Reading an antibody interface with dynein regulation protein LC7

A tyrosine ends the chain of our target, dynein regulation protein LC7 from Chloroflexota, offering an aromatic ring near hydrophobic patches and acidic loops. Our binder is an antibody Fv, numbered sequentially along each chain. All structures and binding changes here come from computation, and none is confirmed by measurement.

The target: METVLQRLTDLDEIYNAILVGKDGLIVAGIQHSDDEEVVGAMAAAAFGSITSFTAQMNNDETRHVIVETKNGTVQMEEAGDLILVVVTRGTGNLGRVRLEMKKACRQLAQLVPSY

The starting antibody: VH: DVQLQESGPSLVKPSQTLSLTCSVTGDSIKDGHWSWIRKFPGNRLEYMGFVLYKEYTVYNPSLKSRISITRDTSKNQYYLDLNSVTTEDTATYYCANLGRDYWGQGTLVTVSA VL: DIVLTQSPATLSVTPGNSVSLSCRASQSIFKRLHWYQQKSHESPRLLIKYADELESGIPSRFSGSGSGTDFTLSINSVETEDFGMYFCQQTLDTVKTFGGGTKLEIK

The two are predicted to dock like this:
């Protein structure tokens, strides 16, 4: 589990990678810190709200979330019963970050498959 | 080949703690999603909860005040503790990794005075 | 909680005939619905995952269909080894739930 997160943070664009439960509790992270607990809880709540929105709007599941900010992105994707949260510096290479997250989520779903 | 084996008492008195062990061979429990499921008389299945990496757990809300699922990766075992049992907790208990379709054989636990 | 309602509770069939088993969810679960078989004195076995994906090693006479709230398990030409209990399971929630089961028995 930590090995998959470490590979993500080996990319220059990726500052942090954390796994959170849908209840907002941190399951694993590369580094840190009391701030990650708050970020984890907020990310899980945001992902849940977005999932409710896509279910209502187009009767479909959320595959991936990208939130672009002035200084980077926050990206989220479901990995089985967990949510992978990635924070980038800068807004370049969004396509590559998304592809690496998809690969990571497949690996994580194979390690802890829920179906 | 991966095998899961439940062990523990087959008879527990009301108000006591039901404690079961799942011994796993052929695979490490370190990264897996390890569940407890029970089947009541009458063939109703109930998902009880799971434990995974860094002891992250999720429990069925109907059991949350009474249930604990833990693991010992050095013994490659994980455990169920169910507190304050009643006769309504009489069931066959399975340990399982649902995503890989690994199931123990099941162990019947009867709660009776 | 997401409630799964299976019908019928018991289905009697002569070997060689085809049957369909129903599972209805109390809310949309998309395709996060799986089917298990449990024969007497055995542990459950996964048959179908994600509503319609046949698990490796399961005979092709089994098939699944549906999405949203209505799901069907079909068995073409039932064999004597198919008798037993059938359960549907949802995995949209982190806490999984099972249907009440359908008993498939010889007529």
């Amino acid at each position: 589990m930590e090995t998959v997160l470490q590979r993500l943070t080996d990319l220059d664009e990726i500052y942090n990678a954390i796994l959170v439960g849908k209840d907002g509790l941190i399951v694993a992270g590369i580094q840190h810190s009391d701030d990650e607990e708050v970020v984890g809880a907020m990310a899980a709540a945001a992902f849940g709200s977005i999932t409710s929105f896509t279910a209502q709007m187009n009767n479909d599941e959320t595959r991936h979330v990208i939130v672009e900010t002035k200084n980077g992105t926050v990206q989220m994707e479901e990995a089985g019963d967990l949510i992978l949260v990635v924070v980038t510096r800068g807004t370049g290479n969004l396509g590559r970050v998304r592809l690496e997250m998809k690969k990571a989520c497949r690996q994580l779903a194979q390690l802890v498959p829920s179906y | 080949d991966v095998q899961l084996q439940e062990s523990g008492p087959s008879l527990v008195k009301p108000s006591q703690t039901l404690s079961l062990t799942c011994s796993v061979t052929g695979d490490s429990i370190k990264d897996g999603h390890w569940s407890w499921i029970r089947k009541f008389p009458g063939n109703r299945l109930e998902y009880m909860g799971f434990v995974l990496y860094k002891e992250y757990t999720v429990y069925n809300p109907s059991l949350k005040s009474r249930i604990s699922i833990t693991r010992d990766t050095s013994k490659n075992q994980y455990y169920l503790d169910l507190n304050s049992v009643t006769t309504e907790d009489t069931a066959t208990y399975y340990c399982a990794n649902l995503g890989r379709d690994y199931w123990g054989q099941g162990t019947l636990v009867t709660v009776s005075a | 909680d997401i409630v799964l309602t299976q019908s019928p509770a018991t289905l009697s069939v002569t070997p060689g005939n085809s049957v369909s088993l129903s599972c209805r969810a109390s809310q949309s679960i998309f395709k996060r619905l799986h089917w298990y078989q449990q024969k007497s004195h055995e542990s459950p076995r996964l048959l179908i995952k994600y509503a319609d994906e046949l698990e490796s090693g399961i005979p092709s006479r089994f098939s699944g269909s549906g999405s949203g709230t209505d799901f069907t398990l079909s068995i073409n030409s039932v064999e004597t080894e198919d008798f037993g209990m059938y359960f549907c399971q949802q995995t949209l929630d982190t806490v999984k739930t099972f249907g009440g089961g359908t008993k498939l028995e010889i007529k």

We compare each mutant with the reference, the best design so far, which at first is the starting antibody.

Light-chain Phe30 lies against the target's Ala55, Asn59, Asp60 and Glu61, while light-chain Ser28 grazes Asn59. With Ser28Asp and Phe30Asp, does the antibody gain or lose affinity? It is predicted to lose a great deal, and no reliable pose emerges. Removing a ring and bringing negative charge to an acidic loop probably both hurt.

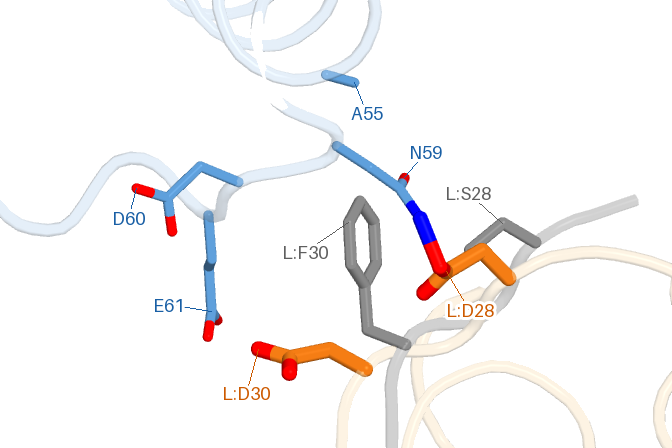
Light-chain Phe30Asp and Ser28Asp near target Ala55, Asn59, Asp60 and Glu61, with old side chains gray, new ones orange and target residues blue. Here and below, any dashes link polar atoms that lie close in one sampled model; only those that persist from model to model count as bonds in the text.

Heavy-chain Tyr56 covers the target's Gly21, Asp23, Leu25, Val27 and Leu82 and hydrogen-bonds to Asp23; heavy-chain Gly32 brushes Leu111 and Val112. Gly32Tyr with Tyr56Ile: good idea or bad? Bad, the prediction says: binding drops sharply and the placement is uncertain. Isoleucine cannot make the hydrogen bond, and a ring may not fit where glycine sits.

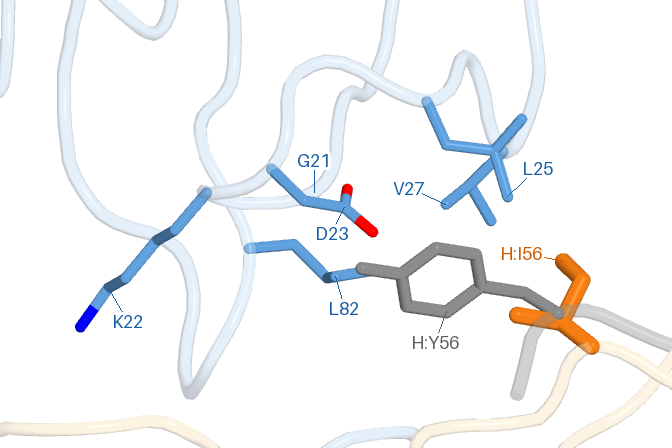
Heavy-chain Tyr56Ile beside target Asp23, Leu25, Val27 and Leu82.

Heavy-chain His33 hydrogen-bonds to the target's Asp81 and touches Val112, and heavy-chain Leu98 just reaches Tyr115. How do His33Ile, Leu98Val and, in the same chain, Tyr56Asn affect the favourability of binding? In the model it falls steeply, with no dependable pose. Asparagine is polar but presumably too small to cover the patch under Tyr56, though the blame may be shared.

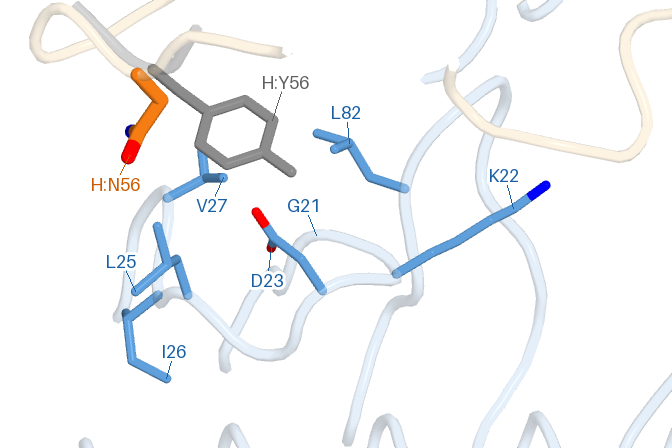
Heavy-chain Tyr56Asn beside target Asp23, Leu25, Val27 and Leu82.

Heavy-chain Leu52 skims the target's Val27, part of that same patch. Suppose we introduce heavy-chain Leu52Tyr and Tyr56Leu: is binding predicted to drop? Yes, heavily, and the complex cannot be placed with confidence. A tyrosine nearby apparently cannot stand in for the one at 56.

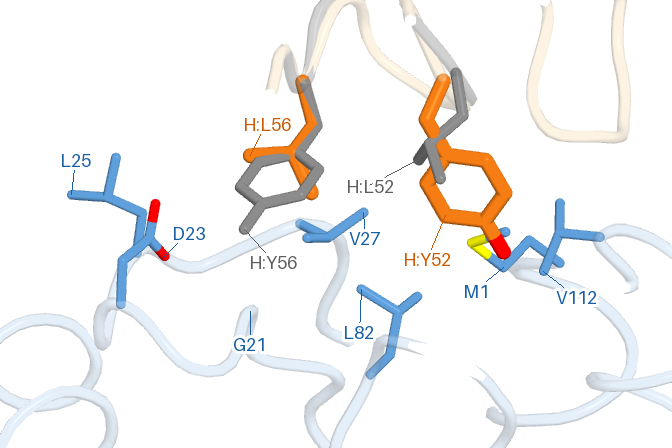
Heavy-chain Tyr56Leu and Leu52Tyr, overlaid on the reference pose, near target Met1, Asp23, Val27 and Val112.

Now take heavy-chain Tyr56Arg, at the Asp23 contact, and Leu98Ile, on the fringe of the target's Tyr115. Do they strengthen or weaken the complex? They are predicted to weaken it greatly, leaving no trustworthy pose. Arginine could pair with aspartate, but likely suits the neighbouring hydrophobic surface poorly.

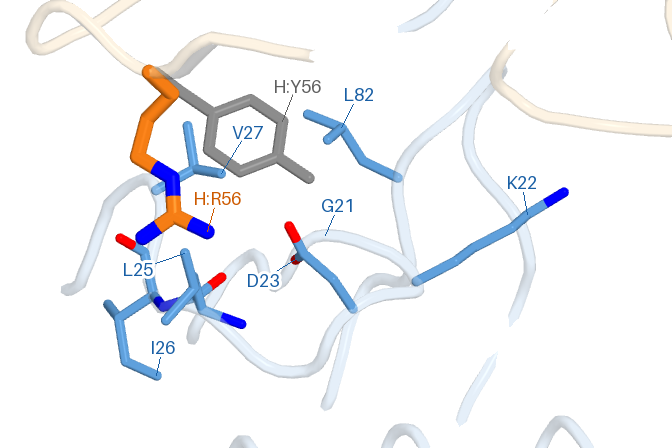
Heavy-chain Tyr56Arg, overlaid on the reference pose, beside target Asp23, Leu25 and Val27.

Heavy-chain Tyr53 rests on the target's Met1, Glu2 and Ala28, heavy-chain His33 bonds to Asp81, and light-chain Lys49 has no steady partner. Do Tyr53Asn, His33Tyr and Lys49Leu gain or lose affinity? They gain it, by prediction, and this mutant becomes the reference. Tyr33 meets the target's Val112 and Tyr115, Asn53 keeps Met1 and hydrogen-bonds to the Val27 backbone, and Leu49 finds no partner. Better coverage of the target's tail may help, but we cannot divide the credit.

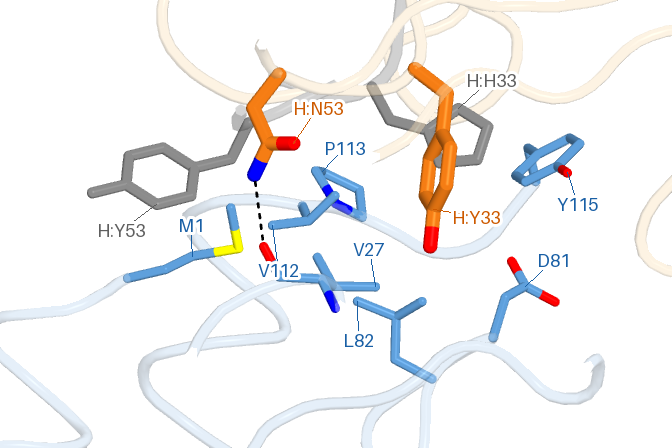
Heavy-chain His33Tyr and Tyr53Asn among target Met1, Val27, Asp81, Val112 and Tyr115.

Heavy-chain Leu52 now contacts the target's Met1 and Val112. Light-chain Arg32 forms salt bridges with Glu61 and Glu78, despite the like charge of Lys22 nearby. Are Leu52Gly and Arg32Tyr good for binding? No, predicted binding plunges and the pose is unresolved. Giving up both hydrophobic contact and charge pairing is the likely cause.

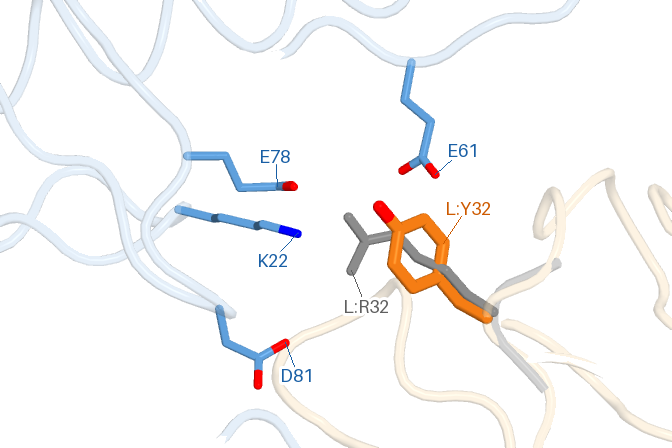
Light-chain Arg32Tyr, overlaid on the reference pose, near target Lys22, Glu61 and Glu78.

Light-chain Thr91 lightly touches the target's Asp81 and Tyr115, and light-chain Thr94 hydrogen-bonds to Tyr115 through backbone. What do Thr91Trp and Thr94Ile do to the favourability of binding? Computed favourability goes far down, without a credible pose. Perhaps the space around the terminal tyrosine cannot take so much bulk.

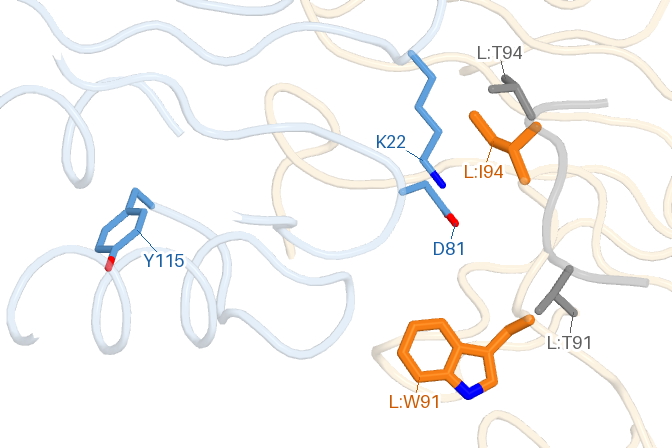
Light-chain Thr94Ile and Thr91Trp near target Lys22, Asp81 and Tyr115.

Light-chain Gln89 hydrogen-bonds to the backbone of the target's Tyr115, while heavy-chain Leu52 sits against Met1 and Val112. With Gln89Thr and Leu52Phe, is binding predicted to drop? Yes, it is. Phe52 adds contact with Val27, but Thr89 loses the bond, and heavy-chain Tyr56 lets go of Asp23. Although light-chain Tyr36 picks up a bond to Tyr115, the losses seem to outweigh the gains.

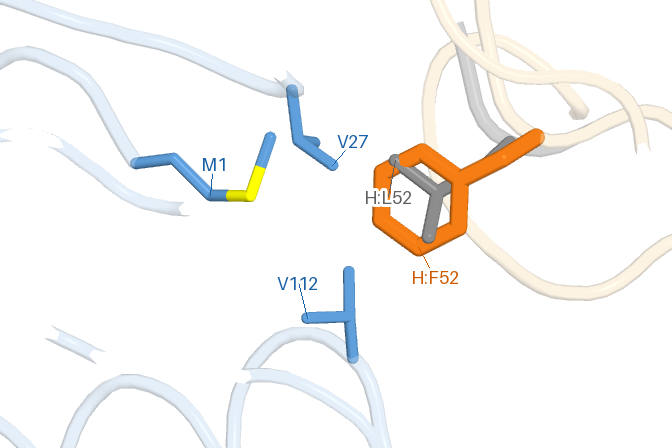
Heavy-chain Leu52Phe with target Met1, Val27 and Val112.

Return to heavy-chain Gly32, at the edge of the target's Leu111 and Val112, and light-chain Phe30, on Ala55 and the acidic loop. Do Gly32Ala and Phe30Met strengthen or weaken the complex? The model has them weakening it severely. Met30 keeps the ring's partners, while heavy-chain Leu52 loses Met1 and heavy-chain Arg100 loses its bond to the Leu111 backbone. These modest shifts hardly explain so large a fall.

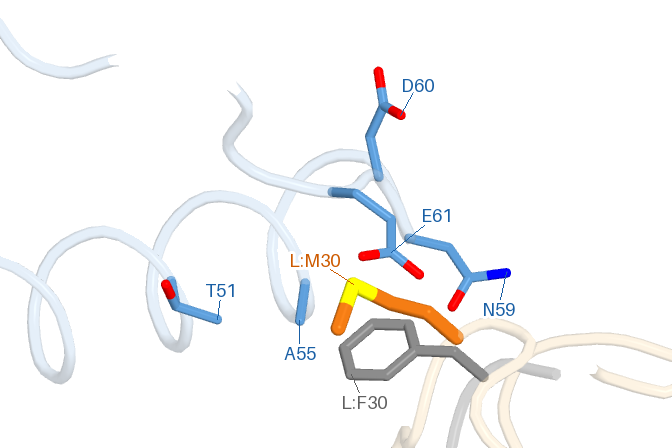
Light-chain Phe30Met against target Ala55, Asn59, Asp60 and Glu61.

Light-chain Lys96 makes a salt bridge with the target's Asp81 and leans on Tyr115. If Lys96Gly joins light-chain Phe30Ala, at the acidic loop, is affinity gained or lost? Much is lost in the prediction, and no convincing pose remains. Two well-engaged side chains are all but removed, and either could account for it.

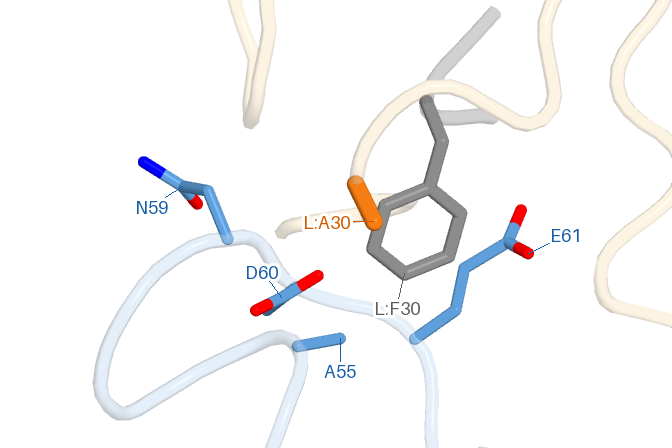
Light-chain Phe30Ala near target Ala55, Asn59, Asp60 and Glu61.

In the heavy chain, Tyr33 contacts the target's Val112 and Tyr115, Gly32 grazes Leu111 and Val112, and Gly99 skirts Pro113 through Tyr115. Gly32Leu, Tyr33Glu and Gly99Ser: good idea or bad? Bad, with a large predicted drop. Leu32 and Ser99 both settle against the tail, but Glu33 lands beside Asp81, where like charges probably repel.

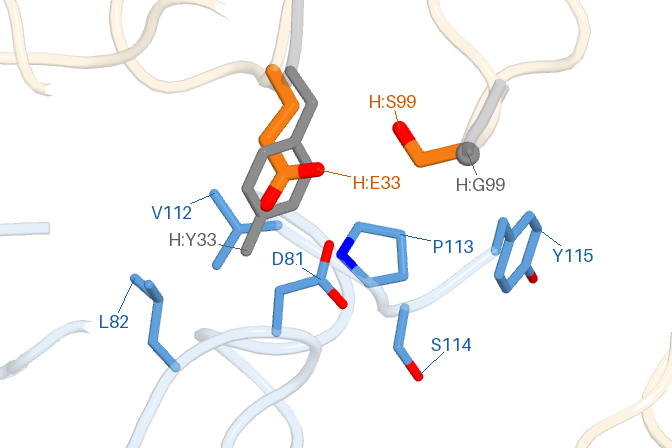
Heavy-chain Tyr33Glu and Gly99Ser near target Asp81, Val112, Pro113 and Tyr115.

Neither heavy-chain Lys54 nor light-chain Asp93 holds a steady contact in the reference. How does the favourability of binding respond to Lys54Arg and Asp93Glu? It is predicted to go up, and we carry both forward. Arg54 forms a salt bridge with the target's Glu2, while Glu93 only brushes Asp81. Arginine's reach is the more plausible explanation, though it is not tested alone.

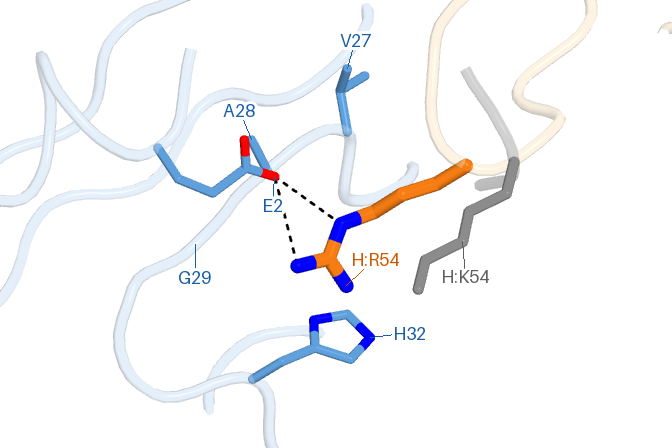
Heavy-chain Lys54Arg near target Glu2, Val27 and Ala28.

Light-chain Lys31 has no lasting partner, and light-chain Thr91 only grazes the target's Tyr115. Given Lys31Arg and Thr91Ala, is binding predicted to drop? No, it stays about level, and the reference stands. Arg31 remains unengaged and Ala91 still grazes Tyr115, so the interface seems scarcely to notice.

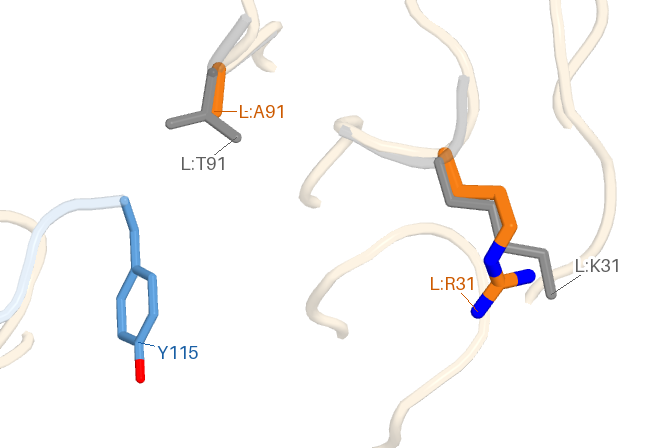
Light-chain Thr91Ala and Lys31Arg with target Tyr115.

Heavy-chain Tyr56 bonds to the target's Asp23 and covers Leu25 and Val27; heavy-chain Gly99 skirts the tail. Do Tyr56Trp and Gly99Arg strengthen or weaken the complex? They weaken the modelled complex greatly. Trp56 keeps the bond and adds Gly21 and Leu82, and Arg99 pairs with Asp81. Yet the pose shifts, and heavy-chain Tyr33 loses Val112, Pro113 and Ser114. The new contacts apparently cost the fit along the tail.

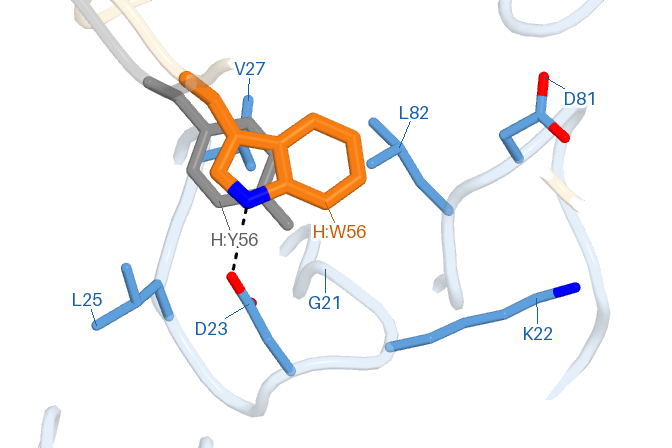
Heavy-chain Tyr56Trp over target Gly21, Asp23, Leu25, Val27 and Leu82.

Heavy-chain Glu55 makes no steady contact, and light-chain Thr91 remains on the margin of the target's Tyr115. Do Glu55Asp and Thr91Ala gain or lose affinity? They are predicted to gain it, giving us a new reference. Asp55 has no partner and Ala91 stays marginal, while heavy-chain Tyr56 picks up Gly21 and light-chain Leu46 leaves Tyr115. Since the earlier mutant with Thr91Ala was level, Asp55 may be helping indirectly, but the contacts do not show how.

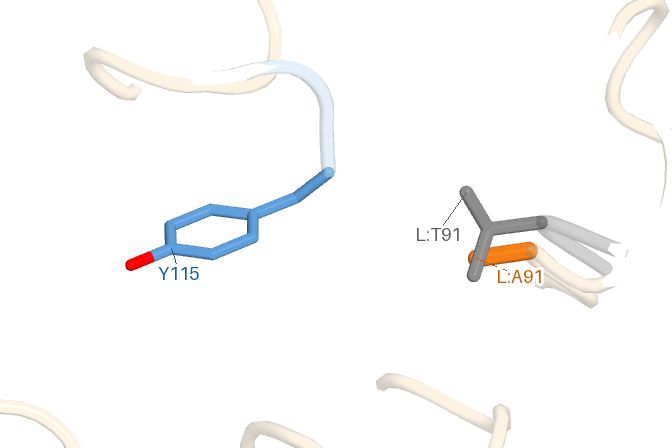
Light-chain Thr91Ala beside target Tyr115.

Heavy-chain Tyr33 now bonds to the backbone of the target's Asp81 and lies along Val112, Pro113 and Ser114; light-chain Leu49 touches Tyr115. Are Tyr33Leu and Leu49Lys good for binding? No, the computed loss is large. Lys49 still touches Tyr115, but Leu33 gives up Asp81 and Pro113, suggesting that hydrophobicity alone is not enough at 33.

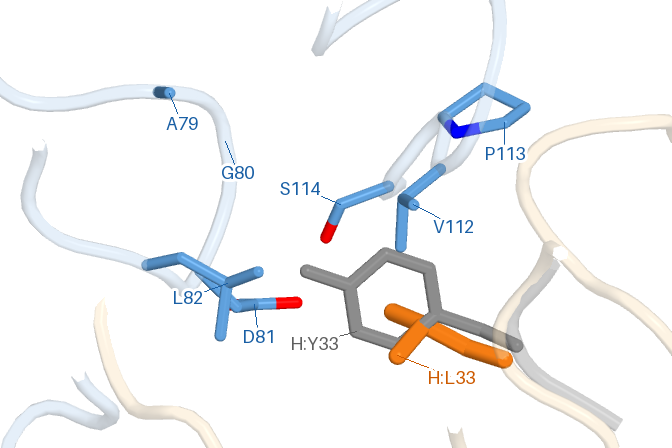
Heavy-chain Tyr33Leu near target Asp81, Val112, Pro113 and Ser114.

Heavy-chain Tyr33 spans the target's Asp81 and tail, which heavy-chain Gly99 just reaches. How is the favourability of binding affected by Tyr33Gln and Gly99Ala? It goes far down in the prediction. Gln33 bonds to Asp81 and, backbone to backbone, to Leu111, and both new residues touch Pro113. But position 33 loses Val112 and Ser114, heavy-chain Arg54 loses Glu2, and heavy-chain Arg100 loses Leu111. New hydrogen bonds seem a poor trade for the ring's broad contact.

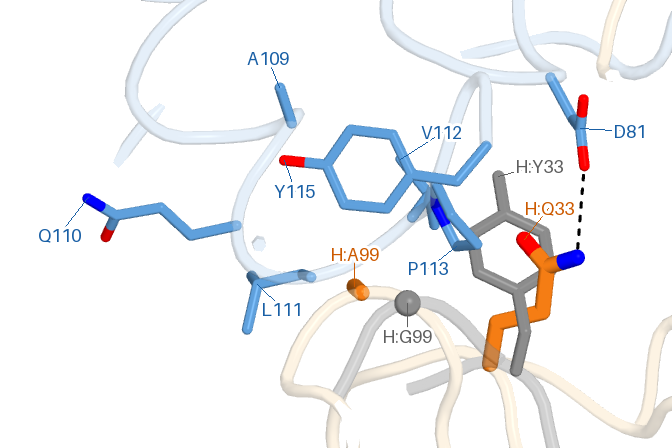
Heavy-chain Tyr33Gln and Gly99Ala near target Asp81, Leu111, Val112 and Pro113.

The best design carries heavy-chain His33Tyr, Tyr53Asn, Lys54Arg and Glu55Asp with light-chain Lys49Leu, Thr91Ala and Asp93Glu. It is predicted to bind far better than the start, with a confidently modelled interface.

Its sequence: VH: DVQLQESGPSLVKPSQTLSLTCSVTGDSIKDGYWSWIRKFPGNRLEYMGFVLNRDYTVYNPSLKSRISITRDTSKNQYYLDLNSVTTEDTATYYCANLGRDYWGQGTLVTVSA VL: DIVLTQSPATLSVTPGNSVSLSCRASQSIFKRLHWYQQKSHESPRLLILYADELESGIPSRFSGSGSGTDFTLSINSVETEDFGMYFCQQALETVKTFGGGTKLEIK

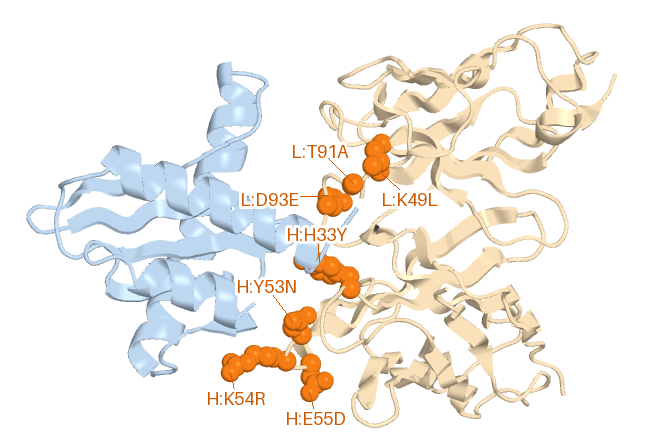
The final complex, with the target pale blue, the antibody pale orange and side chains that differ from the start as orange spheres.

So what does this target want? The predictions favor tyrosine at heavy-chain 33, bridging the target's Asp81 and tail, and at heavy-chain 56, joining a bond to Asp23 with cover for Leu25 and Val27. They favor leucine at heavy-chain 52 against Met1 and Val112, and phenylalanine at light-chain 30 against Ala55 and the adjoining loop.

They also favor positive partners for the target's acids: heavy-chain Arg54 for Glu2, light-chain Arg32 for Glu61 and Glu78, and light-chain Lys96 for Asp81. At the tail, heavy-chain Arg100 bonds to the Leu111 backbone and light-chain Gln89 to that of Tyr115, which light-chain His34, Leu49 and Tyr50 surround.

The predictions argue against acids at light-chain 30 or heavy-chain 33, bulk at light-chain 91, and replacing heavy-chain Gly32 or Gly99. Because every mutant combines replacements, each preference is an inference, and a new contact is worth judging by what it displaces.